The target is the DUF3617 domain-containing protein from Novosphingobium, and the binder is a 63-residue minibinder.

Target sequence: MLTLAVLLPGCKKEPTVVAKDADAGEVAAKVAGAGVKFQPGAWSTQVKAIDIDMPGMPPEMVAGMKDAMGHARAERSCLTKEKAARPDGDFFGQADKSCRYKTFTMADGKIDGVLNCGHNGSTQTITLKGTYGSDHFTMDMDMTGSGPGGKQMRMHVATQSNRVGECTPQEKTQADADEKAAAI

Starting binder sequence: MRFRRYRRNPFSGIDTAFELEYIARRIFEDPDSIEELIEEARRLGASRTAIELLRWLRRFLSR

Modelled complex:
């Protein structure tokens, strides 16, 4: 007699995060409480793709902006053991208190989120889709809202983050200093 | 959205995307804000991508 539990060796429950109508701090608390783990160390984040649809913006400006952003070098960061164990709202956009997650899920190596943000009486909607694992994180963000004159403005940004090794001493010192500054 | 102190972590791409959208929106609405945006980005330690965008925009707008 064959049981489904025996047939599904990858069926051990991975952490699942579900949040509704939550700020980034609440999302971070659920991620930490679920035990989602990222390796401490040096991470590299690269902008992979950019699309801009802002009607009325000069085409030369749009093209130049996309080119400037696409040629930027990757950003390195040091994820400390402390932050890896207890991510906070910084990880999920806490810095913008005008935004709340209508929905957020993190399960089976996939992230999905919908944020609403307020701007001077207008609303911006952001969808996030991505993948995660202990050593990688990808994110596609599609940001739409009303611009001047009521025309819809849209921007798409895709990023990829990978763990690339150990932090340098300077990177670790900077990360520790940044944590102390945030505590204030 | 406004500039915030940029936090370097595996999810920094979220903050980067917010920065880039904010810069694009502010310059589209008010090109004269470029110097204010540069000052703010430097003070808060914005991402490399945001800095490259601001540098290009300053050159473009000064023509």
């Amino acid at each position: 007699m064959l049981t489904l539990a025996v047939l599904l060796p990858g069926c051990k429950k991975e952490p699942t995060v579900v949040a509704k109508d939550a700020d980034a701090g609440e999302v971070a608390a659920k991620v930490a409480g679920a035990g989602v783990k990222f390796q401490p160390g040096a991470w590299s984040t690269q902008v992979k793709a950019i699309d801009i649809d802002m009607p009325g913006m000069p085409p030369e400006m749009v093209a130049g902006m996309k080119d400037a952003m696409g040629h930027a070098r990757a950003e390195r960061s040091c994820l400390t053991k402390e932050k890896a164990a207890r991510p906070d709202g910084d990880f999920f956009g806490q810095a913008d208190k005008s935004c709340r997650y209508k929905t957020f899920t993190m399960a089976d190596g996939k992230i999905d989120g919908v944020l609403n943000c307020g701007h001077n009486g207008s609303t911006q909607t952001i969808t996030l889709k991505g993948t995660y694992g202990s050593d990688h994180f990808t994110m596609d963000m599609d940001m739409t809202g009303s611009g001047p004159g009521g025309k819809q403005m849209r921007m798409h940004v895709a990023t990829q983050s990978n763990r690339v090794g150990e932090c340098t001493p300077q990177e670790k010192t900077q990360a520790d200093a940044d944590e102390k500054a945030a505590a204030i | 959205m406004r500039f915030r102190r940029y936090r370097r972590n595996p999810f920094s791409g979220i903050d980067t995307a917010f920065e880039l959208e904010y810069i694009a929106r502010r310059i589209f609405e008010d090109p004269d804000s470029i110097e204010e945006l540069i000052e703010e980005a430097r003070r808060l330690g914005a991402s490399r991508t945001a800095i490259e965008l601001l540098r290009w925009l300053r050159r473009f707008l000064s023509r």

Structures and outcomes alike are computed: each design is judged from a predicted complex and the scores of its interface, not from a measurement.

The first design makes two changes to the starting binder, its parent: Arg4His in the N-terminal loop and Ala17Leu on helix 1. If the pair is tested, it is predicted to come out behind the parent. Arg4 reaches the backbone of the target's Ala95 with a side-chain hydrogen bond, and His4 finds no steady partner. Ala17 rests on the target's Met141, Met143 and Val157; Leu17 keeps these and adds Ile126 and Met155. More contact does not bring a better result here, perhaps because the larger side chain is crowded. The two changes can't be separated, and the parent stays.

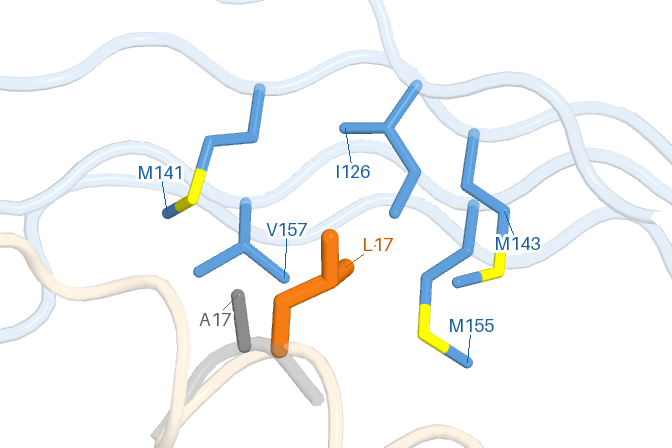
Ala17Leu in close-up, with the target's Ile126, Met141, Met143, Met155 and Val157; the old side chain is gray, the new one orange and the target's residues blue. Each close-up shows one of several predicted models, with close polar atoms joined by dashes; some don't hold up in repeat predictions, and the text doesn't count them.

Next come Arg48Glu and Thr49Gln, neighbors on helix 3. This variant's predicted grip on the target is no tighter or looser than the parent's. Arg48 sits near a like charge, the target's Arg73, but also hydrogen-bonds through its side chain to the backbone of Ala74. Glu48 loses both features and keeps only its own backbone's bond to Glu75. Thr49 packs against the target's Val47, Met69 and Ala72; Gln49 keeps Val47 and gains hydrogen bonds to the backbone of Thr45 and Arg73. Gains and losses may simply cancel. The parent is unchanged.

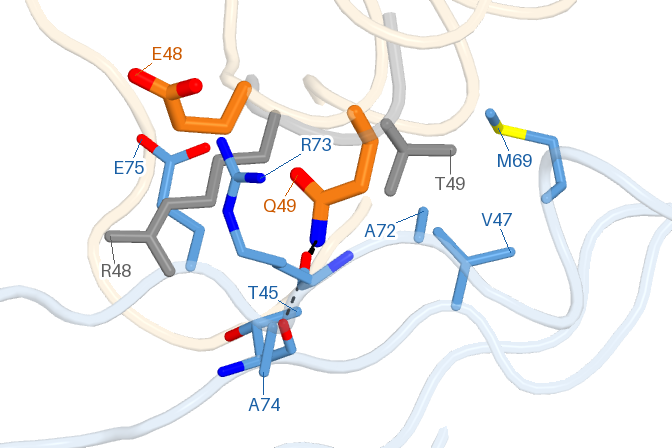
Arg48Glu and Thr49Gln in close-up, with the target's Thr45, Val47, Met69, Ala72, Arg73, Ala74 and Glu75.

The next design pairs Ala17Glu with Arg48Lys. After these changes, the binder is predicted to hold on to the target far more loosely than the parent does. Glu17 touches the target's Met139, Met141, Val157 and Thr159, and hydrogen-bonds to Thr159. Even so, a charged group now lies among mostly nonpolar side chains, which is a likely cost. Lys48 loses the hydrogen bonds to Ala74 and Glu75 and only grazes Glu75. The whole pose shifts as well, so the blame can't be divided. The parent stays.

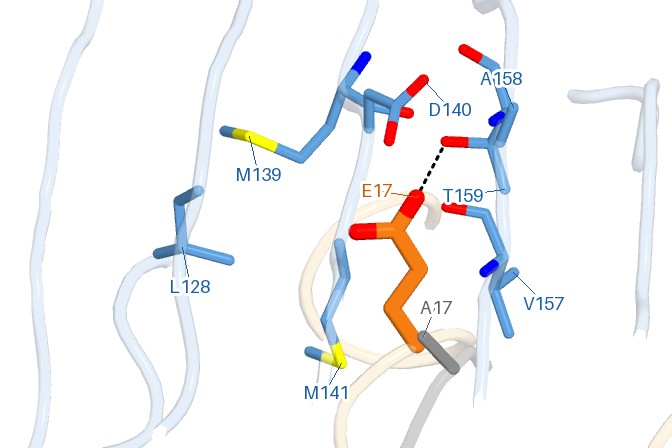
Ala17Glu in close-up, with the target's Leu128, Met139, Asp140, Met141, Val157, Ala158 and Thr159.

Arg7Trp, in the N-terminal loop, is combined with Leu61Tyr near the end of helix 3. Scoring suggests much poorer binding to the target. Arg7 forms a salt bridge with the target's Asp90 and also lies against Ala182. Trp7 settles on Ala181 and Ala182 instead, and having no charge, it can't replace the salt bridge; that loss probably matters. Leu61 packs against the target's Met61, while Tyr61 hardly meets it. Either change could contribute, and neither is carried forward.

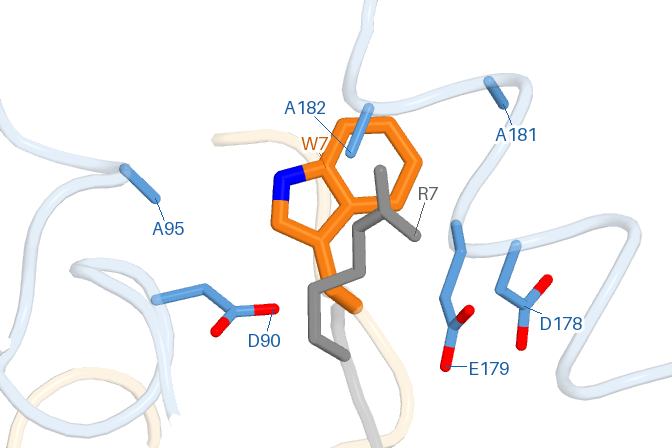
Arg7Trp in close-up, with the target's Asp90, Ala95, Asp178, Glu179, Ala181 and Ala182.

Ala24Ser on helix 1 and Trp56Phe on helix 3 are made together. For complex formation with the target, the prediction is a gain over the parent. Ser24 keeps Ala24's contact with the target's Met54. Trp56 lies across Met61, Gly64, Met65 and Ala68; Phe56 gives up Met61 and keeps the other three. The smaller aromatic ring may suit this patch, but the contacts alone don't explain the improvement, since several in the N-terminal loop also disappear. Both changes are carried forward, and this design becomes the parent.

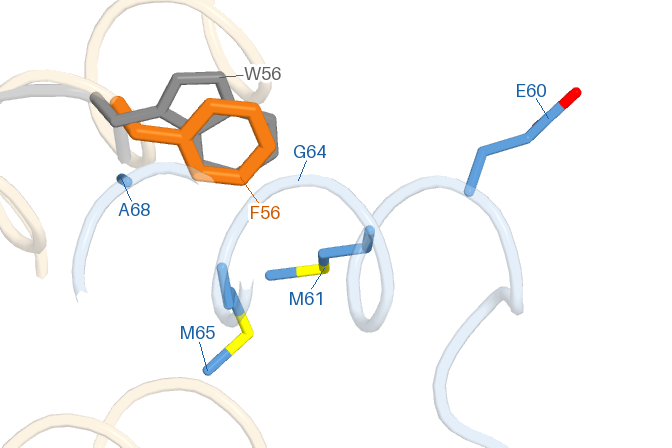
Trp56Phe in close-up, with the target's Glu60, Met61, Gly64, Met65 and Ala68.

On this new parent, the next design makes Arg7His and Phe18Gln. If tested, it should come out behind the parent, by prediction. Arg7 now only brushes the target's Gln94 and Asp178, and His7 has no steady contact at all. Phe18, on helix 1, packs against Ala95, Ile126 and Met141. Gln18 comes near several residues there, but only lightly. A polar side chain is probably a poor substitute for an aromatic one at this largely nonpolar spot, though the share due to His7 is unknown. The parent stays.

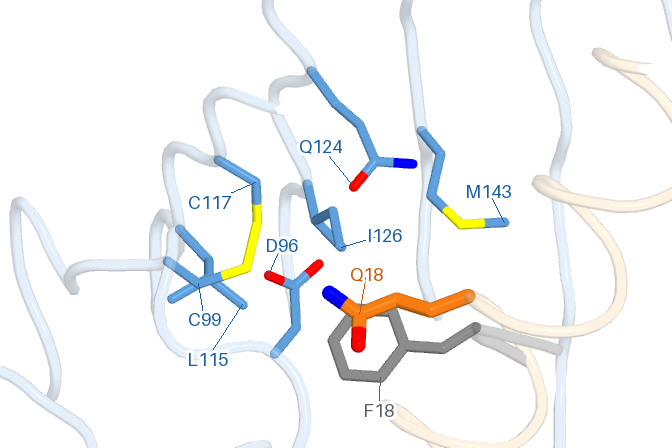
Phe18Gln in close-up, with the target's Asp96, Cys99, Leu115, Cys117, Gln124, Ile126 and Met143.

Arg8Glu in the N-terminal loop is paired with Leu53Glu on helix 3. This variant's predicted grip on the target is much looser than the parent's. Arg8 has no steady contact in the parent's pose, whereas Glu8 lies close to the target's Glu75, a like charge that should repel it. Leu53 packs on Met65 and Met69; Glu53 keeps only Met65 and brings a charge to a greasy site. Both changes look unfavorable, but they are not tried apart. The parent is kept.

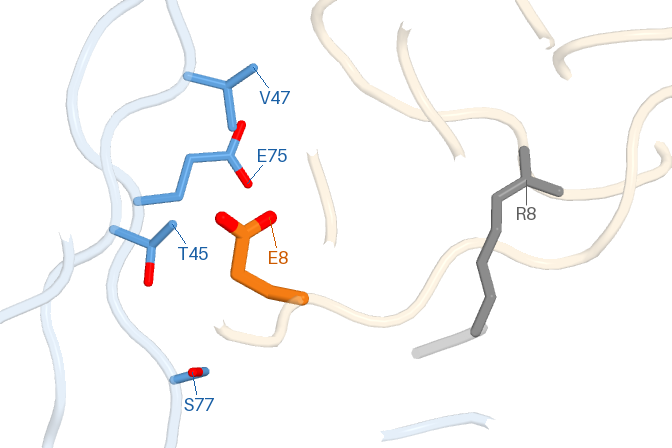
Arg8Glu in close-up, with the old binder laid onto the new pose and the target's Thr45, Val47, Glu75 and Ser77.

Phe11Gln, in the loop before helix 1, comes with Leu53Ile. After these changes, the binder is predicted to hold on to the target far more loosely than the parent does. Phe11 sits among three of the target's aromatic residues, Phe38, Phe91 and Phe137. Gln11 leaves them for Trp43, with a bond from its own backbone to Ser161. Losing that aromatic cluster is a plausible cause. Leu53 trades Met65 and Met69 for Ile50 and Ile52 as Ile53, but the pose moves too, which blurs the comparison. The parent stays.

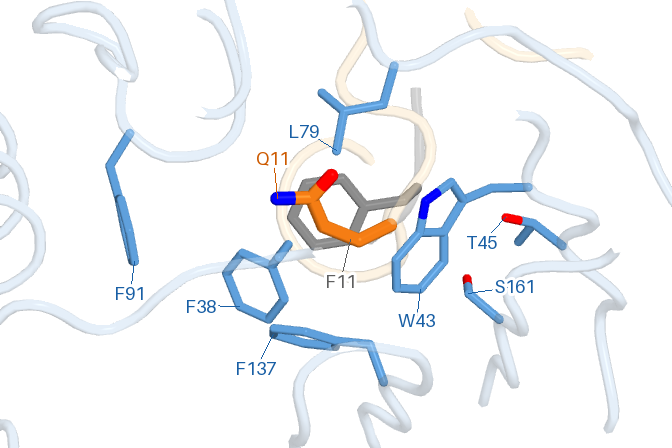
Phe11Gln in close-up, with the target's Phe38, Trp43, Thr45, Leu79, Phe91, Phe137 and Ser161.

Ala17Met and Phe56His are the next pair. Scoring them suggests much poorer binding to the target. Met17 holds Met141 and Val157, as Ala17 does, and adds Ile126, Met143, Met155 and His156. Phe56 packs on Gly64, Met65 and Ala68, and His56 retains only Ala68. The more polar ring probably suits this nonpolar patch less well, while the extra contacts at position 17 bring no visible benefit. The separate effects remain unknown, and the parent is unchanged.

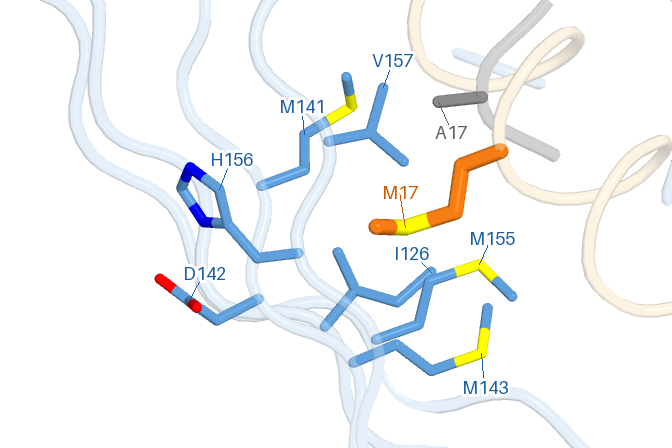
Ala17Met in close-up, with the target's Ile126, Met141, Asp142, Met143, Met155, His156 and Val157.

Met1Phe, at the chain's start, is joined by Ile27Ala on helix 1. For complex formation with the target, the prediction is no real difference from the parent. Met1 offers a backbone hydrogen bond to His119, while Phe1 only skims Asp96 and His119. Ile27 and Ala27 both have just a faint contact with the target's Met61. Neither position seems to carry much of the interface, which may be why so little changes. The parent stays.

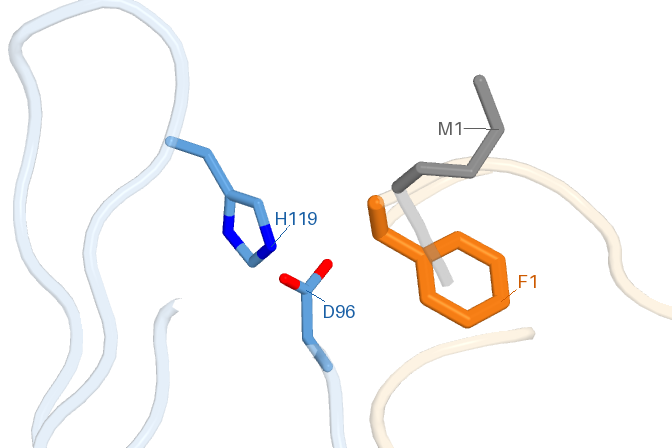
Met1Phe in close-up, with the target's Asp96 and His119.

Two helix 1 changes follow, Ile14Phe and Arg25Leu. If tested, this design should come out level with the parent, according to the prediction. Ile14 packs against the target's Phe92, Gly93, Met139 and Met141; Phe14 keeps Phe92 and Met141 and picks up Leu128. Arg25 lies on Met153, and Leu25 stays there while also reaching Ser146 and Gly147. Both sites keep nonpolar contacts, which fits the flat outcome. The parent is retained.

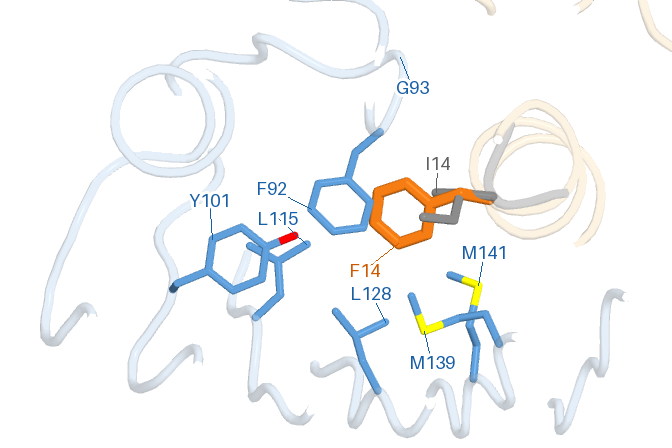
Ile14Phe in close-up, with the target's Phe92, Gly93, Tyr101, Leu115, Leu128, Met139 and Met141.

Ile14Thr is then combined with Leu53Asn. This variant's predicted grip on the target is far looser than the parent's. The model does not settle on a trustworthy arrangement for the complex, so there are no new contacts to compare. In the parent, Ile14 and Leu53 both pack on nonpolar residues of the target, Leu53 on Met65 and Met69. Putting polar side chains at both sites probably weakens the packing, but which one matters more can't be told. The parent stays.

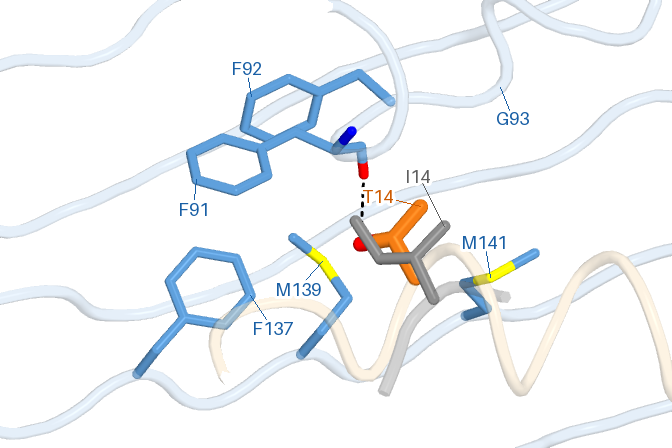
Ile14Thr in close-up, with the target's Phe91, Phe92, Gly93, Phe137, Met139 and Met141.

Asp15Gln on helix 1 and Phe60Tyr on helix 3 come next. After these changes, the binder is predicted to hold on to the target more tightly than the parent does. Asp15 packs on Gly93 and Gln94 and hydrogen-bonds to the backbone of Gln94; Gln15 only grazes Gln94. Phe60 packs on the target's Glu60 and Met61. Tyr60 keeps both and adds a hydrogen bond to Glu60, which its hydroxyl makes possible and which may help. Credit still belongs to the pair. Both changes are carried forward in a new parent.

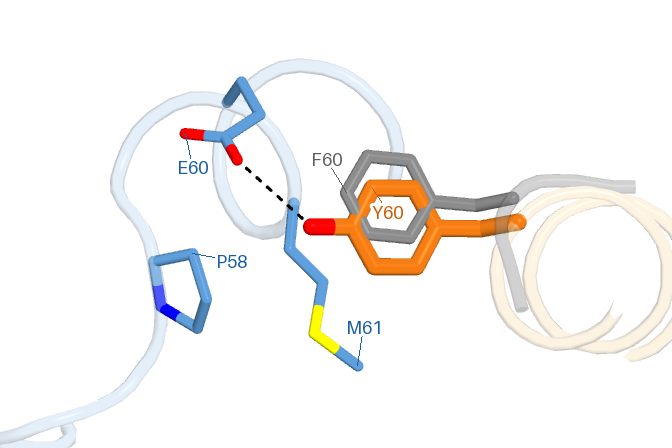
Phe60Tyr in close-up, with the target's Pro58, Glu60 and Met61.

Arg48Met and Phe56Gln, both on helix 3, are tried on that parent. Scoring suggests much poorer binding to the target. Met48 keeps its backbone bond to Glu75 and packs on Arg73 and Glu75, but the side-chain bond to Ala74's backbone is gone. Gln56 holds Gly64 and Ala68 and loses Met65. Swapping an aromatic ring for a polar chain on this patch is a likely part of the problem, though Met48 may share it. The parent stays.

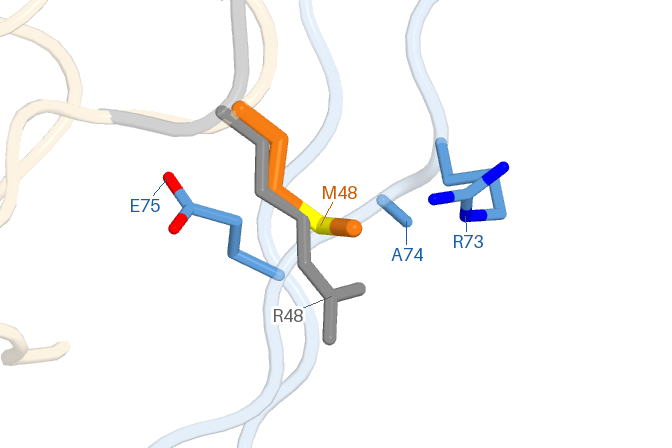
Arg48Met in close-up, with the target's Arg73, Ala74 and Glu75.

Arg25Met and Phe28Met lie close together on helix 1. For complex formation with the target, the prediction is no real difference from the parent. Met25 stays on Met153, as Arg25 does. Phe28 packs on Met54, Pro55, Met57, Pro148 and Met153; Met28 keeps Met54 and Met57, adds Gly56 and loses the rest. Another nonpolar side chain appears able to stand in for the ring. The parent is unchanged.

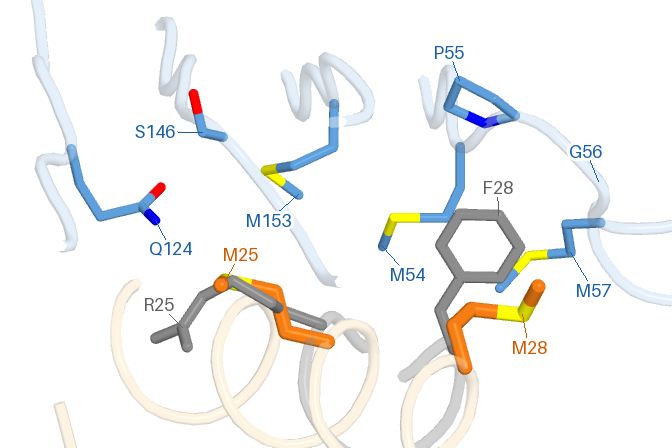
Arg25Met and Phe28Met in close-up, with the target's Met54, Pro55, Gly56, Met57, Gln124, Ser146 and Met153.

Phe28Met returns, now with Met1Val. If tested, this design is predicted to come out level with the parent. Val1 packs on Gln94, Asp96 and Cys117, where Met1 barely meets Cys99 and Cys117. Met28 this time loses only Pro55 from Phe28's contacts. A nonpolar residue is kept at both positions, consistent with the small effect. Neither change is carried forward.

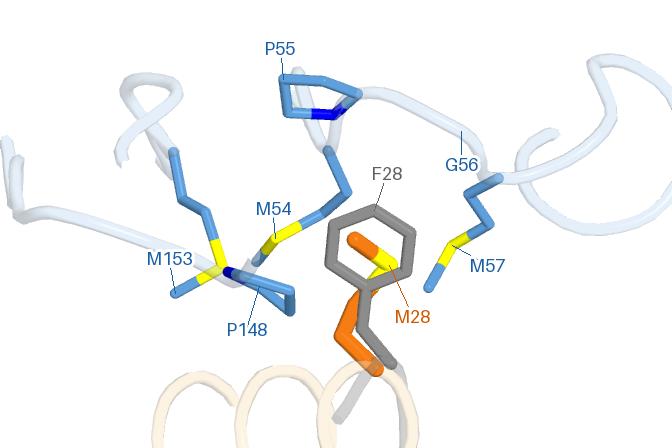
Phe28Met in close-up, with the target's Met54, Pro55, Gly56, Met57, Pro148 and Met153.

The best design overall is therefore the parent that carries Ala24Ser, Trp56Phe, Asp15Gln and Phe60Tyr, predicted to bind better than the starting binder.

Final binder sequence: MRFRRYRRNPFSGIQTAFELEYISRRIFEDPDSIEELIEEARRLGASRTAIELLRFLRRYLSR

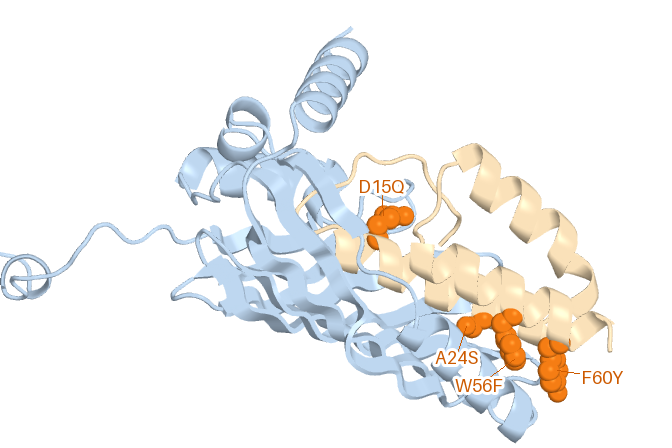
The whole final complex, with the target in pale blue, the binder in pale orange and the side chains that differ from the start as orange spheres.

What the predictions favor is a binder that lays nonpolar side chains across the target's methionine- and phenylalanine-rich surface. On the loop and helix 1, Phe11, Ile14 and Phe18 carry much of this contact. Position 14 tolerates Phe, while the designs with polar replacements at these three sites all fall behind. Position 17 favors small Ala: Leu, Met and Glu all gain contacts there, yet each sits in a weaker design. On helix 3, Leu53 is best left alone, since Glu, Ile and Asn all appear in much weaker designs, and position 56 favors Phe over His or Gln. Tyr60 is worth keeping for its added bond to the target's Glu60. Near the target's acidic residues, Arg7 and Arg8 look better than the replacements tried, and a negative charge facing Glu75 is best avoided. Position 48 is less clear: Glu is tolerated, while Lys and Met appear only in weak designs. Positions 1, 25 and 28 accept other nonpolar side chains with little predicted effect, so they offer room to vary. Most of these lessons rest on paired changes, so each is a lead to test singly.